Researcher: The target is a DUF3788 domain-containing protein from Bacteroidota: MDDISVFTDKTIIPDEETLSSGIGDTYPLWNDIKSYVYEHYPKATEEWKYPGAKYGWSFRVKDKKRVIIYLLPRENYFLAAMVFSPKATEMVLESPITDIIKDELRAARPYAEGRGIRIPVKNQKDVKDIKLLIDIKLAH

The starting minibinder is: MINPKLFTDEDLRKLFEAYGDDRDGLIDAQVYFSGQIPENELTEEEKKILDRVYKIFKKKLKERFGQ

This is the structural model for those sequences.
Amino acid sequence: MDDISVFTDKTIIPDEETLSSGIGDTYPLWNDIKSYVYEHYPKATEEWKYPGAKYGWSFRVKDKKRVIIYLLPRENYFLAAMVFSPKATEMVLESPITDIIKDELRAARPYAEGRGIRIPVKNQKDVKDIKLLIDIKLAH
Amino acid sequence: MINPKLFTDEDLRKLFEAYGDDRDGLIDAQVYFSGQIPENELTEEEKKILDRVYKIFKKKLKERFGQ
């Protein structure tokens, strides 16, 4: 199965009920992550975007300069995605984050703007590392 | 998975329309490709497609917002 949003209808921007129904029991985790960003950067804004039928709807929380974090809805879970500058990448690799995430970051294609990673969020233990990644992202 | 057939000329046009009005378009393309296939597992053809996508977005962002 190719990687696609659970929300595929370009005419319907997901609302909270639609999101909760689509990502299921992980909905509180989505809100926990989103709230964490706003607690540490209250000026953040959020939006849904639909880049095309092959991707479906994706969600982002951003500041004026950049997207802080992407939340990509899937069936009964979601992906948290972030792009890290070369310096922020070094900080992630030196942090106490799980080796699985570090290995994904090391393997990612390097662009001039940085490296991206996408982390499945399926239960509460996944959220701790994402919050540490947000701390690193906001420090740069 | 990254597949060269996923990025027809029409797909690139749609992606530009959705994301190409600021820097978000370039970064969003990175999000959709990053973490799907490790860099060392990409074929040379897949690398060329990703390089083309990157160059097109970067050029378009410079032309429209530059700069």

Modeller: All structures and binding effects here are computed predictions, with no experimental measurements behind them.

Researcher: The first design combines Q30->F and S34->D in the binder's second helix. Q30 touches target Y111 and hydrogen-bonds to target E113, while S34 only grazes Y111. Keep or toss?

Modeller: Keep; predicted binding improves, and this becomes the parent sequence. F30 gives up the E113 bond but stays against Y111, which D34 now touches and hydrogen-bonds to. Enclosing that tyrosine more fully may help, though neither substitution can be credited alone.

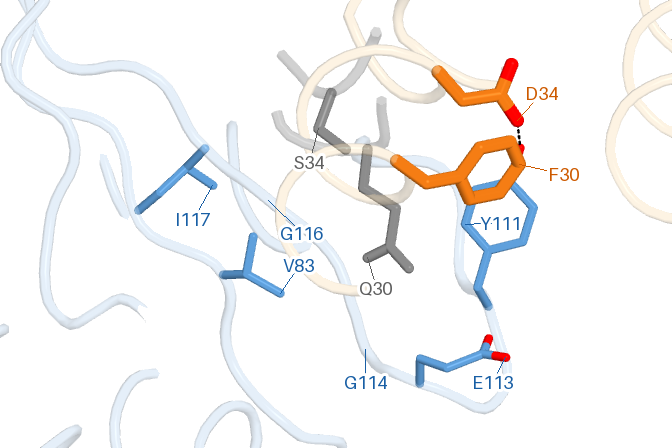
Q30->F and S34->D near target Y111 and E113, with old side chains gray, new ones orange and target residues blue. Here and below, any dashes link polar atoms that lie close in one sampled model; the description keeps to bonds found in a majority of the models.

Researcher: Binder A29, in the same helix, scarcely reaches target Y70. Would A29->Y loosen the grip?

Modeller: No, the modelled grip stays about the same, so the parent stands. The new ring reaches target P51, apparently adding little.

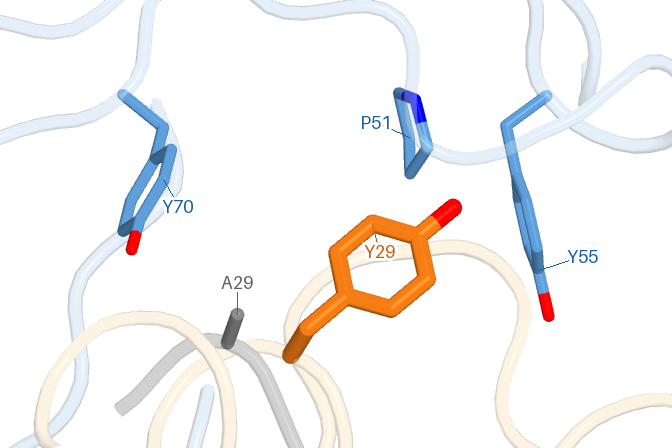
A29->Y with target P51, Y55 and Y70.

Researcher: Binder Y19, in the first helix, rests against target K49, P51 and R60. Binder loop residue D22 forms salt bridges with target R60 and K62, near the like-charged E47. Which way does binding move with Y19->W plus D22->I?

Modeller: Sharply downward in the prediction, so both are dropped. No reliable pose emerges, leaving the new contacts unknown. Isoleucine cannot form those salt bridges and tryptophan may be too bulky, but either could be responsible.

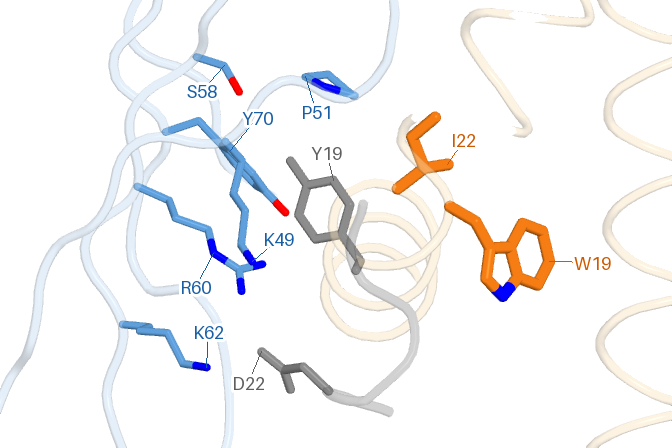
Y19->W and D22->I laid onto the parent's pose, with target K49, P51, R60 and K62.

Researcher: L6, in the binder's opening loop, hydrogen-bonds through its backbone to target K54. Is L6->M a gain-of-binding substitution?

Modeller: No, it is predicted to lose binding, so L6 stays. Methionine keeps the backbone bond. Elsewhere, binder Y19 leaves target K49 and binder V31 meets target Y111, which does not clearly explain the loss.

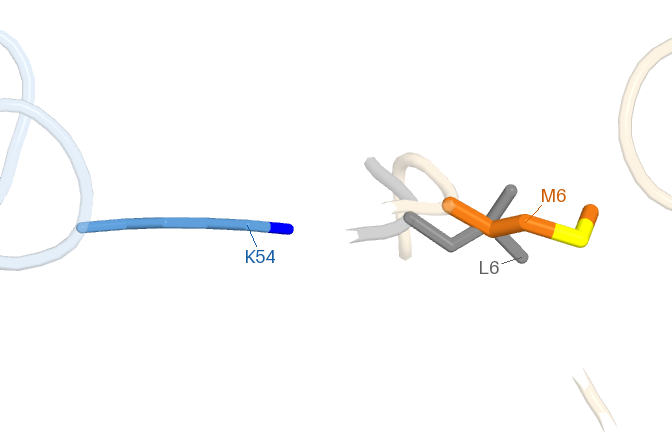
L6->M beside target K54.

Researcher: Binder K14, in the first helix, just brushes target P51 and G52. Does K14->E bind better or worse than the parent sequence?

Modeller: Neither; computed binding looks about equal, and K14 remains. Glutamate touches target G52 and hydrogen-bonds to the backbone of target A53, perhaps only replacing bonds to water.

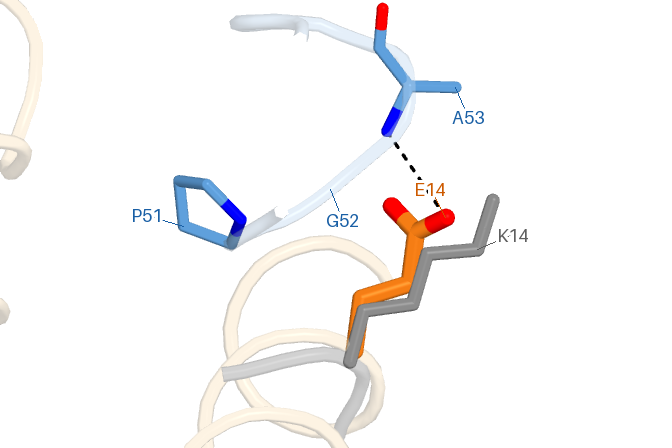
K14->E with target P51, G52 and A53.

Researcher: Binder Y54, in the third helix, lies against target Y111 and E113, hydrogen-bonding to the latter. What is expected of Y54->R?

Modeller: Probably diminished binding, by the prediction, so it is discarded. Arginine still touches Y111 and bonds to the backbone of target P110, but loses E113, as does a salt bridge from binder K58. Tyrosine's ring and hydroxyl seem to fit here better than a flexible positive charge.

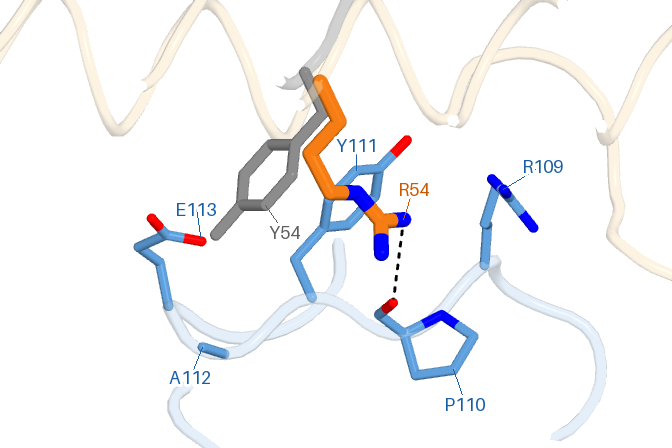
Y54->R with target P110, Y111 and E113.

Researcher: Binder L6 has its backbone bond to target K54, and Y32, in the second helix, touches target L72, A81 and R118. L6->V with Y32->L: keep or toss?

Modeller: Either; predicted binding is about unchanged, so the parent stands. L32 settles against target Y70, A81, V83 and G116, while V6 loses the K54 bond. Both substitutions could be neutral, or they could cancel.

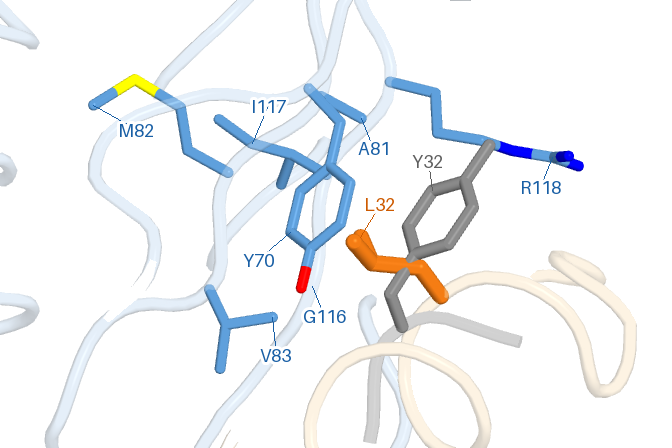
Y32->L with target Y70, A81, V83 and G116.

Researcher: Another design pairs L6->F, at that same K54 contact, with L42->V, where the binder's loop leucine leans on target R109. Would it lose grip?

Modeller: Yes, the modelled grip loosens, and neither is kept. F6 retains the backbone bond, but the shorter V42 makes no lasting target contact, and binder K5 loses its salt bridge to target D3. Either loss could matter.

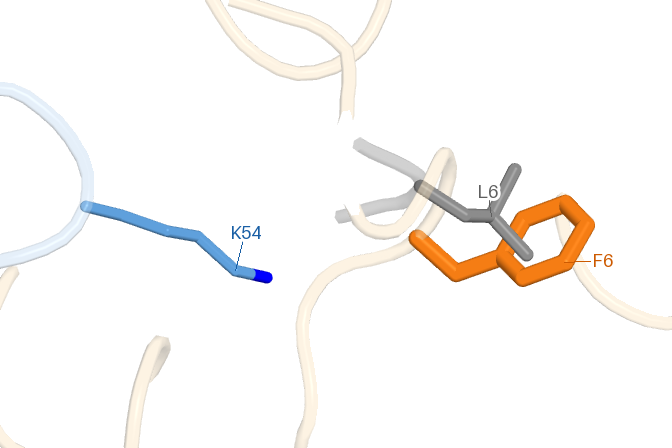
L6->F beside target K54.

Researcher: Binder D28, in the second helix, touches target V83. In which direction does D28->E shift binding?

Modeller: No shift is predicted, so it is not adopted. The longer acid reaches target V67 as well as V83 and forms a salt bridge with target K137. The cost of holding a charge beside two valines may offset that pairing.

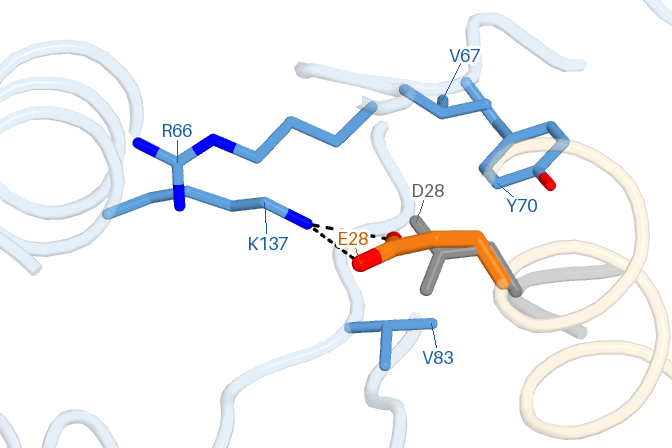
D28->E with target V67, V83 and K137.

Researcher: Does Y32->L alone gain binding, replacing the ring that meets target L72, A81 and R118?

Modeller: Yes, it gains predicted binding and becomes the parent sequence. Leucine again meets target Y70, A81, V83 and G116, a largely nonpolar patch that probably suits a compact hydrophobic side chain. Binder V31 also reaches target Y111, and the backbone of binder F33 bonds to target Y55. This suggests L6->V masked the benefit earlier.

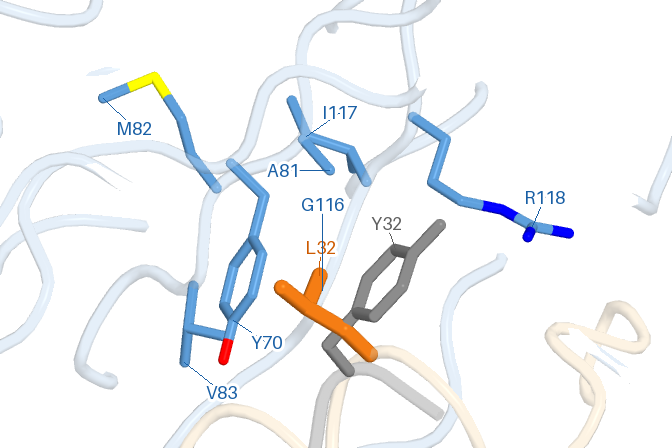
Y32->L among target Y70, A81, V83 and R118.

Researcher: Binder D28 now sits against target Y70 and V83. Is D28->S better or worse?

Modeller: Better in predicted binding, making it the new parent. Serine touches target V67 and hydrogen-bonds to Y70, while the backbones of binder G25 and A29 bond to target R60 and Y70, respectively. A small, uncharged side chain may seat the helix better than either acid.

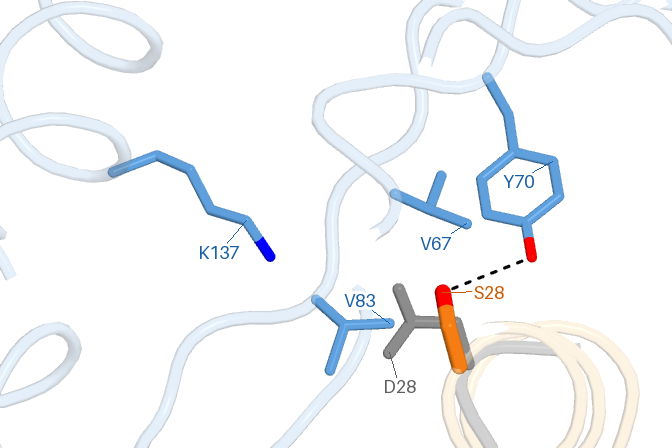
D28->S with target V67, Y70 and V83.

Researcher: Binder F33, also in the second helix, contacts target Y55 and Y70, with a backbone bond to Y55. What should F33->Y do?

Modeller: Weaker binding is expected, so F33 stays. Tyrosine touches target P51 and Y55 and hydrogen-bonds to target S58, but loses the Y70 contact and the backbone bond. Binder G25 also loses its bond to target R60. Accommodating the hydroxyl may nudge the helix out of place.

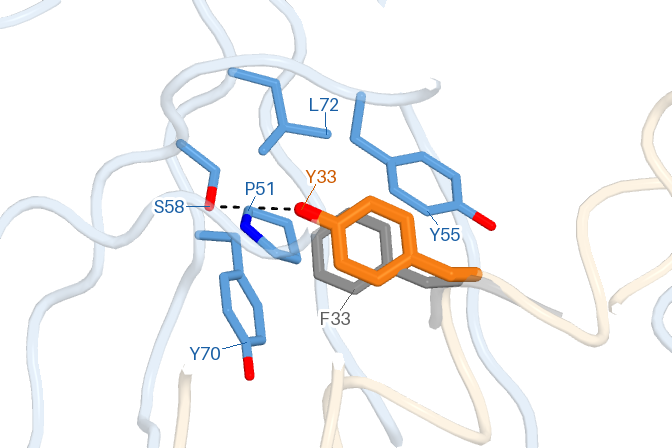
F33->Y with target P51, Y55, S58 and Y70.

Researcher: Binder K14 still only skims target P51 and G52. K14->E on this parent: keep or toss?

Modeller: Either; computed binding is again about level, and the parent is retained. Glutamate touches G52, this time without the bond to target A53. Charge seems to matter little here.

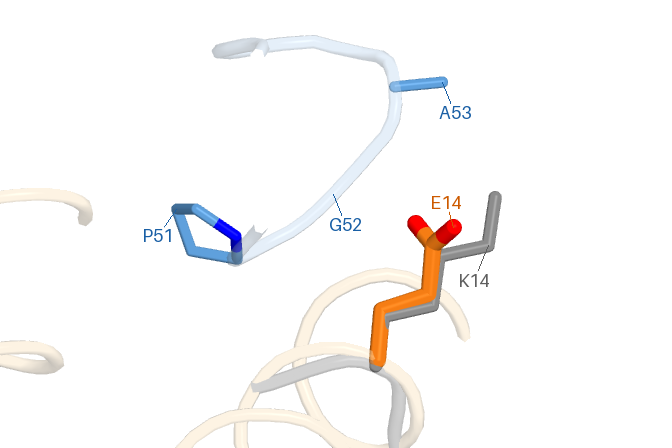
K14->E near target P51, G52 and A53.

Researcher: Binder K5, in the opening loop, touches target D3 and forms a salt bridge with it. Would K5->L lose grip?

Modeller: No, the predicted grip is much the same, and the parent stands. The salt bridge goes, but a new backbone bond to target K54 may compensate.

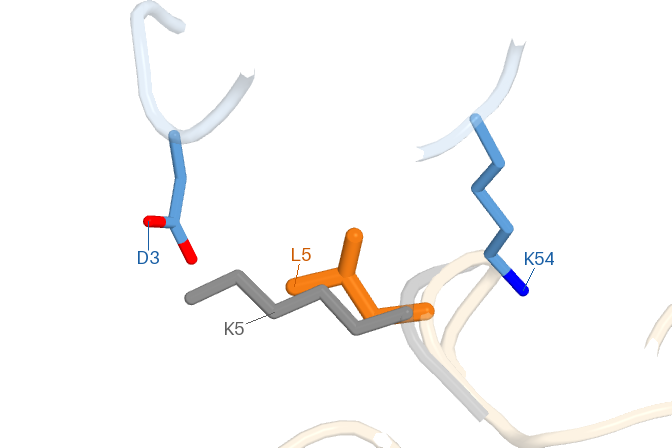
K5->L with target D3 and K54.

Researcher: Binder loop residue E39 bonds backbone to backbone with target A107 and lies along target R109, forming a salt bridge. Which way does E39->Y move binding?

Modeller: Far downward in the prediction, so E39 stays. Tyrosine keeps the backbone bond and touches target R109 and P110, but cannot pair with the arginine's charge. That is the likeliest cause, although binder A18 and G25 also lose their contacts with target P51 and R60, respectively.

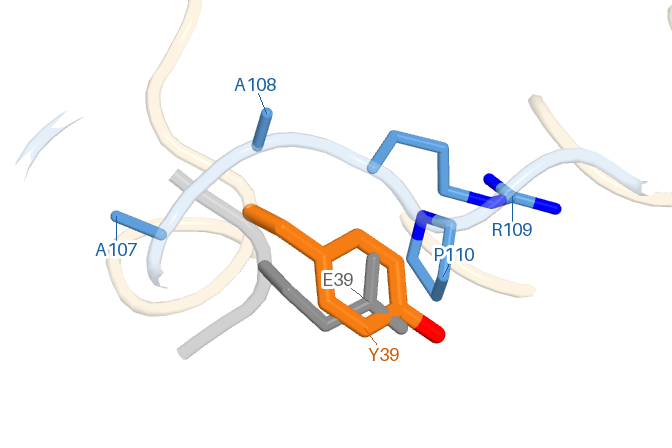
E39->Y with target A107, R109 and P110.

Researcher: Binder D34, in the second helix, touches and hydrogen-bonds to target Y111. Should D34->A count as a gain?

Modeller: Yes, a large predicted gain in binding, and it is kept. Alanine stays against Y111 and bonds to it through the backbone. Binder L32 regains target V83 and adds a backbone bond to target R118, while binder F33 gains target P51 but loses Y70 and its backbone bond to Y55. Alanine probably avoids the cost of partly burying a charge, so the first design may have improved despite its aspartate.

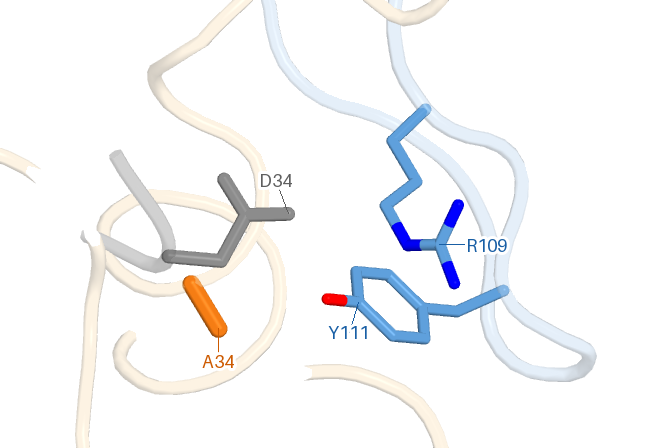
D34->A with target R109 and Y111.

Researcher: Which design is best overall?

Modeller: The one carrying D28->S, Q30->F, Y32->L and S34->A, all in the second helix. It has a confidently modelled interface and is predicted to bind far better than the start: MINPKLFTDEDLRKLFEAYGDDRDGLISAFVLFAGQIPENELTEEEKKILDRVYKIFKKKLKERFGQ

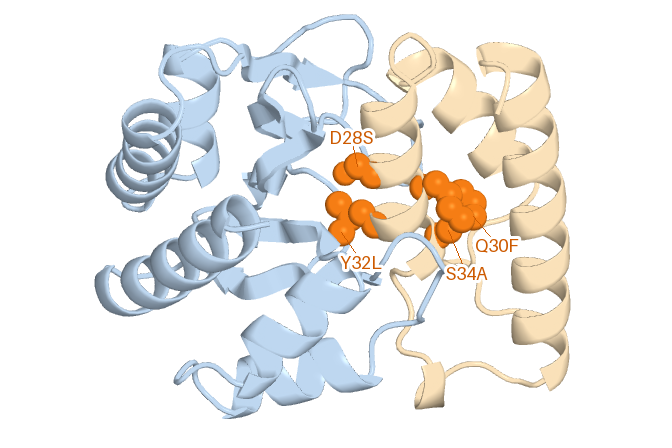
The final complex, with the target pale blue, the binder pale orange and side chains that differ from the start as orange spheres.

Researcher: What does this target want from a binder?

Modeller: The predictions favor small, uncharged side chains where the second helix meets the target: serine at binder position 28 beside target V67 and Y70, and alanine at 34 against target Y111. They favor leucine at 32 for the patch around target A81 and V83, and phenylalanine over tyrosine at 33. Binder F30 also lies against Y111, though its contribution is never isolated.

Around that helix, they favor keeping an acid at binder position 39 for target R109, and tyrosine at 54 for target Y111 and E113. Binder L6 is best left alone, as are Y19, D22 and L42, although evidence for those three comes only from paired substitutions. Binder positions 5, 14 and 29 tolerate the replacements tried, without benefit. The predictions argue against acids at 28 and 34, and against assuming that an added hydrogen bond or salt bridge means tighter binding.